# Mutating a minibinder against a DUF7793 protein

The target is a DUF7793 domain-containing protein from Bizionia arctica.

Target sequence: MKHMEKQLLIGHSKFWIDKKIIYCKVDSDFNTEKVDENVEVLFVQTITVLSQGKFLPFLIDVRELDFNQSIKLLKLLSNCARIKSLILSKTFLVDSYKFKVLLSIYSFICNPIVPDFVFKNVKRAVEHCDDDNMIFNAVN

Starting minibinder: MSSDEAEDEMAREFEEALRRGETIEITEEEFRAVFRRIAPEVLERMGRNRREDLEAYLAYRGR

Modelled complex:
């Protein structure tokens, strides 16, 4: 019938964990202007709680955000020192090729310590996160 | 009940719901209060992870 995934609904953001991937879906009502400091804290704290002491890939669904909101979020997370000690990678899920190209260019310019990846295809994004987990386990 | 006691109870309820795998709906303000109270345990758990393992992974990825 239905599969109930554990979900943590915090304000306008939904977080969950499934098969060793931390997911976040950001609602279009998400106020990125005020959240520059609050968004960073929210993401760090939520990842810390959900990861339960494990290093896991982080997949962020920004398909409901416009480009400016997506850029602000990507820059915030890429510049966040605390996140670099929590996750294996950041993967952004977008809904158009234009967004994929533009966001990928911005990620390259940010030169993040924790790798950024941008996908339009959900299955490919998940497969990438699965690969990150496999590499981490193979090395350790 | 004092606000400190209410926050302790909320944090306890949050942790129980999290362990049971239940969906948790919480405001950002409430979550901050909860996190402040559970942070020592959570951060201790994170401290058991070896940063060397993460660094080895990142080095292997070439970045």
């Amino acid at each position: 019938m239905k599969h109930m995934e554990k979900q943590l609904l915090i304000g306008h953001s939904k977080f969950w964990i499934d098969k060793k991937i931390i997911y976040c879906k950001v609602d279009s009502d998400f106020n990125t202007e005020k959240v520059d400091e609050n968004v960073e804290v929210l993401f760090v704290q939520t990842i810390t709680v959900l990861s339960q002491g494990k290093f896991l890939p982080f997949l962020i669904d920004v398909r409901e955000l416009d480009f400016n909101q997506s850029i602000k979020l990507l820059k915030l997370l890429s510049n966040c020192a605390r996140i670099k000690s929590l996750i294996l990678s950041k993967t952004f899920l977008v809904d158009s090729y234009k967004f994929k190209v533009l966001l990928s260019i911005y990620s390259f310019i940010c030169n993040p310590i924790v790798p950024d990846f941008v996908f339009k295809n959900v299955k490919r994004a998940v497969e990438h996160c699965d690969d990150d987990n496999m590499i981490f386990n193979a090395v350790n | 009940m004092s606000s400190d006691e209410a926050e302790d109870e909320m944090a306890r309820e949050f942790e129980e719901a999290l362990r049971r795998g239940e969906t948790i709906e919480i405001t950002e303000e409430e979550f901050r209060a909860v996190f402040r109270r559970i942070a020592p345990e959570v951060l201790e758990r994170m401290g058991r992870n070896r940063r060397e393992d993460l660094e080895a992974y990142l080095a292997y990825r070439g970045r």

All structures and binding outcomes here are computed predictions, not measurements.

## 1. How does a candidate with R50Q and R61K fare?

It shows a large predicted loss against the template, the best design so far. Binder Arg50 only grazes target Phe55, and Arg61 target Phe117 and Asp132. The candidate has no reliable pose, which such light contacts do not explain.

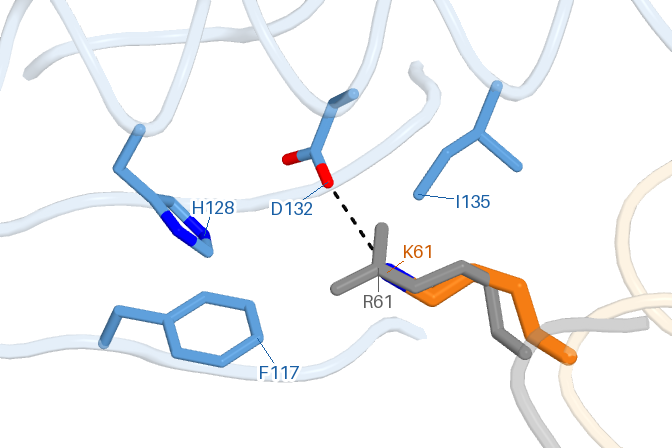
R61K near target Phe117 and Asp132, with the old side chain gray, the new one orange and target residues blue. In every panel, a dashed line is a polar contact in that particular model; the text goes by what most predictions agree on, which may be fewer bonds.

## 2. What do L18E and I26L do?

They are predicted to diminish binding sharply. Binder Leu18 hydrogen-bonds to target Lys6 through its backbone, while strand residue Ile26 pairs with target Leu9 and Gly11 and rests against Ile10. No dependable pose remains. Leucine suits strands less well than isoleucine, though the new charge could also be responsible.

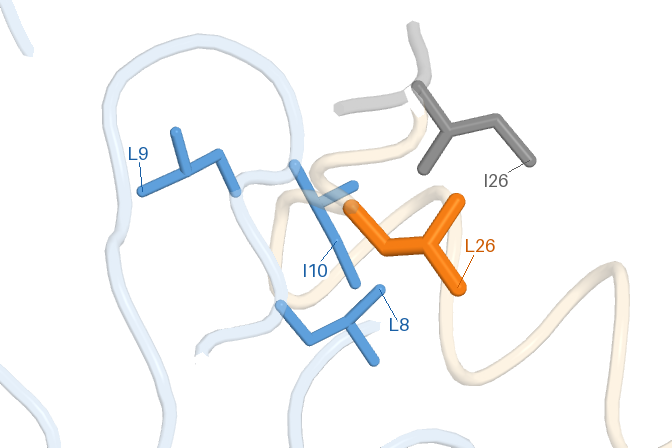
I26L, overlaid on the earlier pose, beside target Leu8, Leu9 and Ile10.

## 3. What follows from E25W, R45F and L54A?

The candidate comes out far behind in the prediction, with its placement uncertain. In the template, Glu25 meets target Leu9, Arg45 meets Gln52, and Leu54 covers Phe55 and Ser85. Alanine may strip away useful nonpolar contact, or the new aromatics may fit poorly.

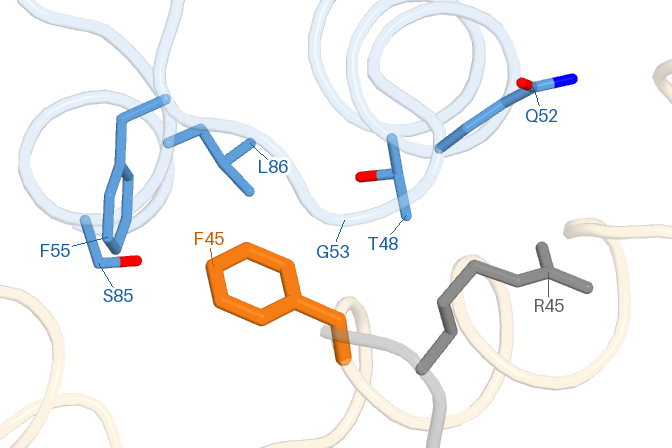
R45F, overlaid on the earlier pose, near target Thr48, Gln52 and Gly53.

## 4. How do I26V, L58Y and R61Q compare?

They give a predicted loss and no trustworthy pose. Binder Leu58 and Arg61 are marginal contacts, so shortening Ile26 against target Ile10 is a plausible but unproven cause. The starting design remains the template.

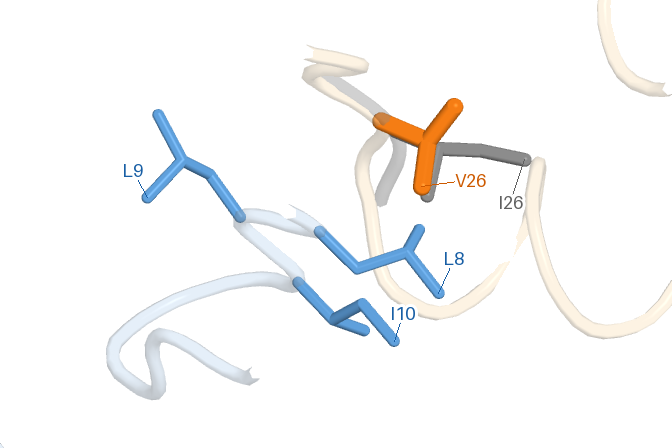
I26V beside target Leu8, Leu9 and Ile10.

## 5. What happens with V42L and Y57F?

The pair brings a large predicted gain and becomes the template. Both lie in the binder's second helix. Valine at 42 touches target Thr48, and the longer leucine also reaches Val49 and Gln52.

Binder Tyr57 hydrogen-bonds to the target's Leu88 backbone and contacts Ile135 and Phe136. Phenylalanine keeps touching Leu88 but settles against Phe55 and Ser85, while binder Arg61 gains a bond to the target's Ile87 backbone. Better nonpolar packing may outweigh the lost hydroxyl, although neither mutation is tested alone.

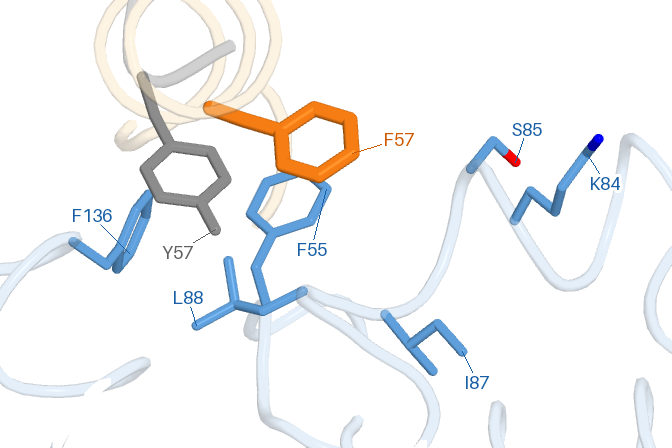
Y57F, with the old binder overlaid on the new pose, near target Phe55, Ser85 and Leu88.

## 6. Where do L18F and L42F leave the design?

This candidate is computed to be unfavorable. In the binder's first helix, Phe18 turns glancing contacts into firmer ones with target Lys6, Val49 and Leu50, and adds Gln52. Binder Phe42, however, keeps Val49 but loses Thr48 and Gln52, suggesting that a ring fits there less well than leucine.

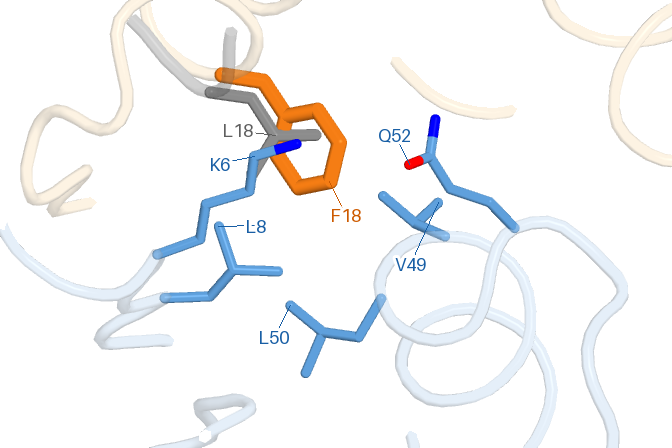
L18F near target Lys6, Val49, Leu50 and Gln52.

## 7. What is the effect of L18Q, D53P and F57H?

A large predicted loss results. Binder Gln18 only skims the target. Pro53 gives up aspartate's hydrogen bond to target Asn140 and may strain its helix. His57 leaves target Phe55 and Ser85 for Asp132, Ile135 and Phe136, close to where tyrosine sat.

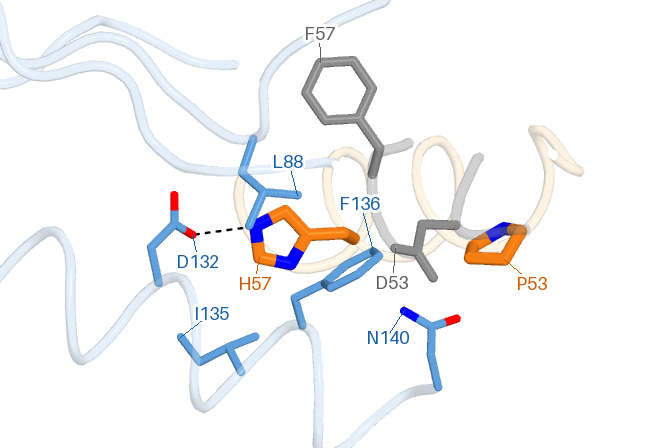
F57H and D53P, with the old binder overlaid on the new pose, near target Leu88, Phe136 and Asn140.

## 8. How does the binder respond to L42Q and F57I?

Predicted binding falls steeply, and no convincing pose is found. Glutamine puts a polar group where leucine meets target Thr48 and Val49, and isoleucine removes the ring beside target Phe55 and Leu88. Either could undermine the packing.

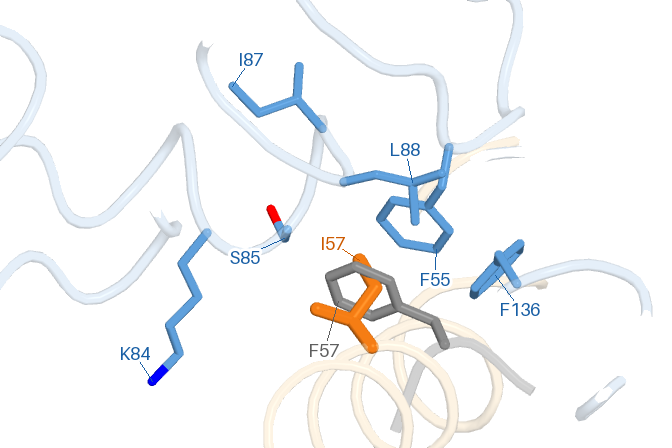
F57I near target Phe55, Ser85 and Leu88.

## 9. What about L43Q, M46Q and Y60F?

The candidate comes out behind in the prediction. Binder position 43 loses its faint touch on target Thr48, and Gln46 trades methionine's contacts with Thr48, Gln52 and Gly53 for Leu86. Phe60 keeps target Ile135 and adds Val139, but loses Leu88, Phe136 and tyrosine's hydrogen bond to Asp132. That hydroxyl may help position the helix.

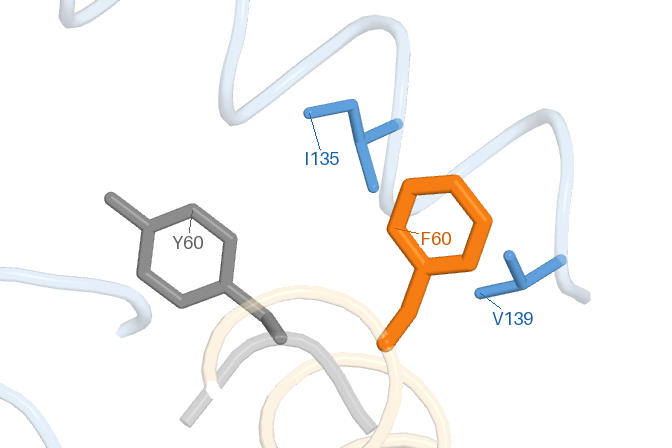
Y60F, with the old binder overlaid on the new pose, beside target Ile135 and Val139.

## 10. What do T23P, E28V and D53S bring?

They are predicted to boost binding, and all three enter the template. Loop residue Pro23 only brushes target Gln7, whereas threonine lay against Gln7 and Leu9. Binder Val28 keeps target Ile10 but loses Leu42, and Ser53 keeps Phe55 but loses Phe136 and the Asn140 bond. Although binder Met46 gains target Leu86, the contacts do not explain the result. Shedding acidic groups beside nonpolar residues might help.

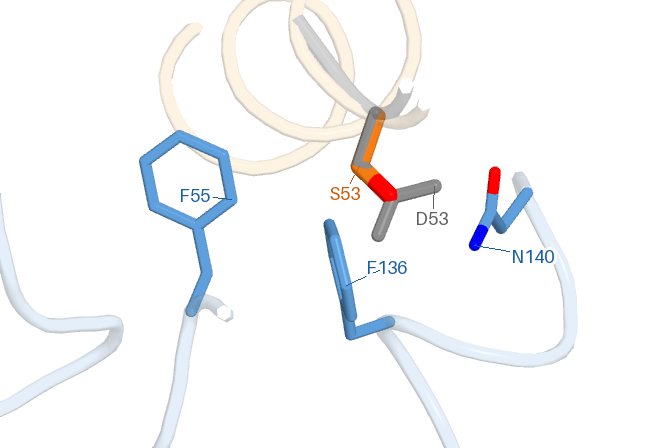
D53S near target Phe55, Phe136 and Asn140.

## 11. How does a candidate with E22L and R50F rank?

It is computed to be strongly unfavorable. Binder position 22 loses a fleeting contact with target Gln7. In this template, Arg50 lies along target Gly53 and Phe55 and hydrogen-bonds to the Ser85 backbone. Phenylalanine retains only Phe55, and its inability to donate that bond may matter.

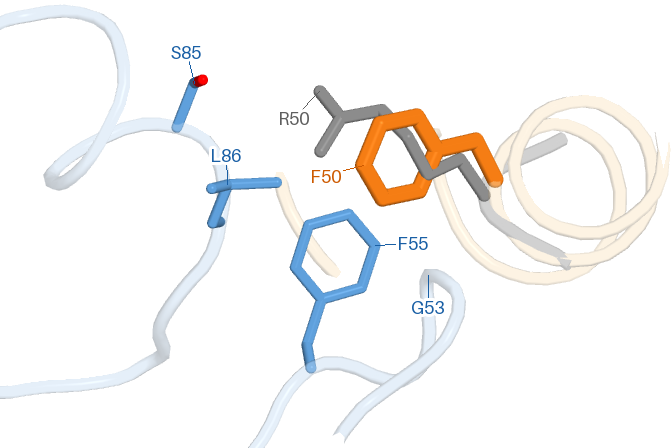
R50F near target Gly53, Phe55 and Ser85.

## 12. What comes of pairing L18F with M46A?

The result is a predicted gain, and both mutations join the template. Binder Leu18 contacts target Lys6, while Phe18 adds a backbone hydrogen bond to it and spreads over the nonpolar Val49 and Leu50. Ala46 gives up most of methionine's contact, only grazing target Gln52 and Gly53. L18F also appears in candidate 6, so its value may depend on the accompanying residues.

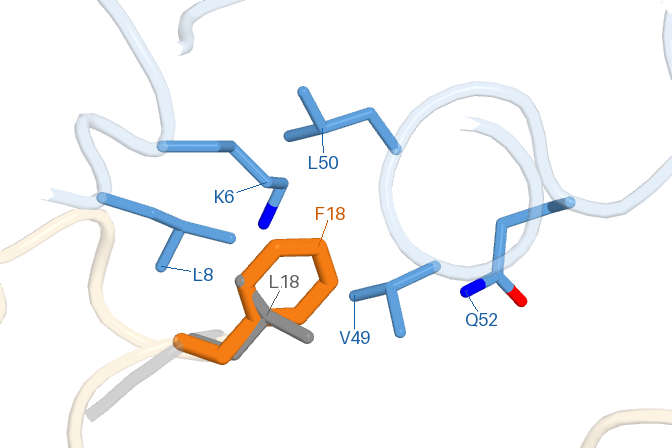
L18F beside target Lys6, Val49 and Leu50.

## 13. What do S53V and F57W change?

Together they are predicted to diminish binding greatly. Binder Ser53, which in this template bonds to target Asn140 and touches Phe55, becomes a valine resting on Phe136. Trp57 bonds to the target's Leu88 backbone but leaves Phe55 and Ser85 for Asp132, Ile135 and Phe136. Tyrosine, histidine and tryptophan all sit toward Ile135, hinting that a ring without polar atoms best suits the site by Phe55.

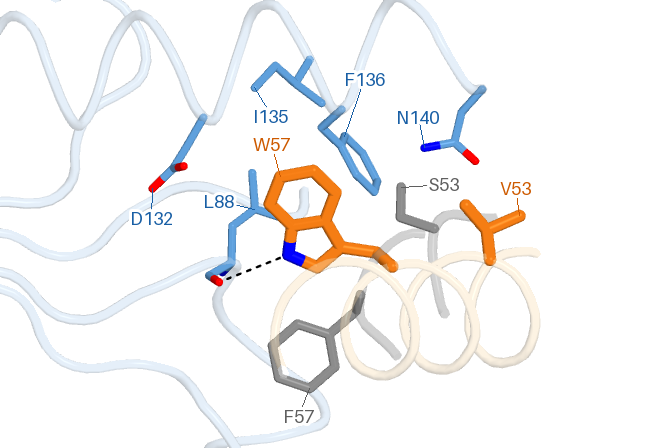
F57W and S53V, with the old binder overlaid on the new pose, near target Leu88, Ile135 and Phe136.

## 14. How do F31Y and R32H perform?

They produce a large predicted loss. Binder Phe31 nestles among target Ile10, Leu42, Gln45, Thr46 and Val49. Tyrosine loses Val49 but hydrogen-bonds to Gln45 and Thr46, and His32 bonds to Gln45, whereas arginine only skimmed Asn38. Binder Asn49 and Arg50 lose their bonds to the target backbone. The new bonds may not repay burying a hydroxyl in a largely nonpolar pocket.

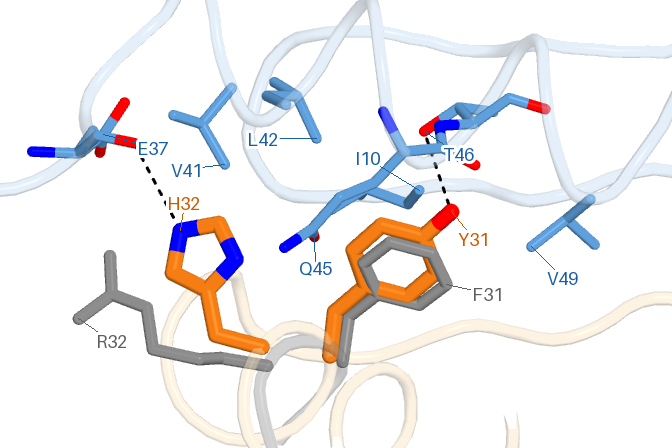
F31Y and R32H near target Ile10, Leu42, Gln45 and Thr46.

## 15. What is the outcome of I24V and L42I?

The candidate falls behind in the prediction. Binder Val24 preserves the strand pairing with target Gln7 and Leu9 and the contact with Leu8, and Ile42 still meets Thr48 and Val49. Elsewhere, binder Phe18 loses its bond to target Lys6 and Phe31 loses Val49, so small shape changes may disturb neighboring residues.

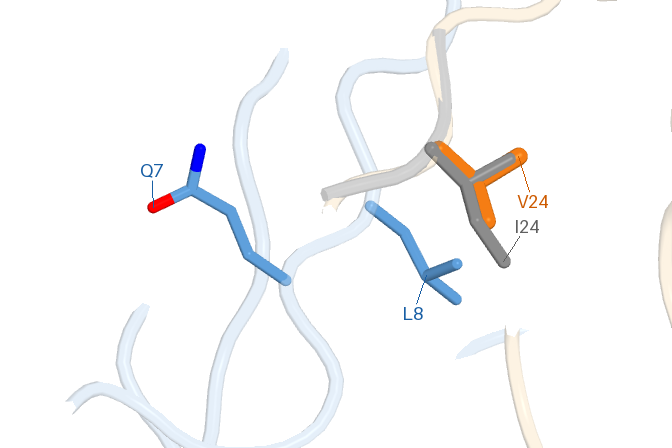
I24V beside target Gln7 and Leu8.

## 16. Where do F35R, E52Q and S53Y lead?

They are computed to be highly unfavorable, leaving no credible pose. Arginine brings charge to where binder Phe35 covers target Gln45 and Val49. Binder Glu52 hardly reaches target Asn140, but tyrosine may be too bulky to replace Ser53 between Phe55 and Asn140.

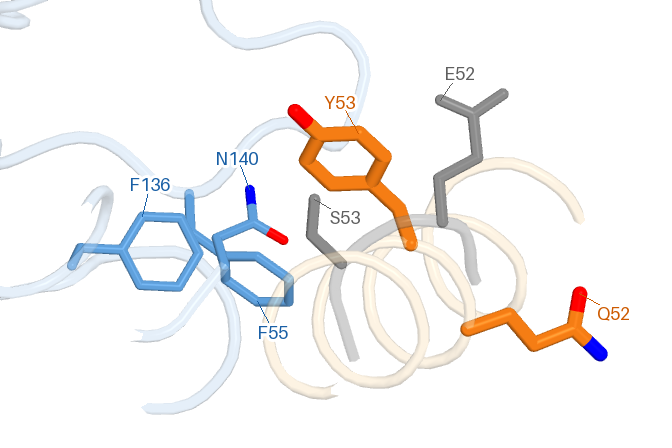
S53Y and E52Q, overlaid on the earlier pose, near target Phe55, Phe136 and Asn140.

## What the predictions favor

Candidate 12 is the best overall, far ahead of the start in predicted binding and with a confidently modelled interface. It carries L18F, T23P, E28V, V42L, M46A, D53S and Y57F.

Final minibinder: MSSDEAEDEMAREFEEAFRRGEPIEITVEEFRAVFRRIAPELLERAGRNRRESLEAFLAYRGR

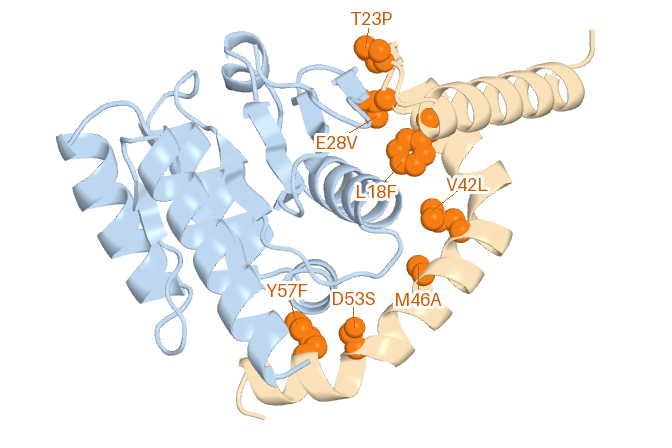
The final complex, with the target pale blue, the binder pale orange and side chains that differ from the start as orange spheres.

Because mutations come in groups, preferences at single positions are inferences. The predictions favor a binder strand with isoleucines at 24 and 26, paired along target Gln7 to Leu9. Around target Val49, they favor nonpolar side chains: phenylalanines at binder positions 14, 18, 31 and 35, and leucine at 42.

Near target Phe55 and Leu88, they favor phenylalanine at binder position 57, a small serine at 53 and tyrosine at 60. Asn49, Arg50 and Arg61 of the binder supply hydrogen bonds to the target backbone.

The changes to avoid, by these predictions, are polar or charged groups at binder positions 18, 31, 35, 42 and 57, a ring at 42 or 50, and proline or bulk at 53. Extra hydrogen bonds appear to be a poor trade when they displace well-fitted nonpolar contacts.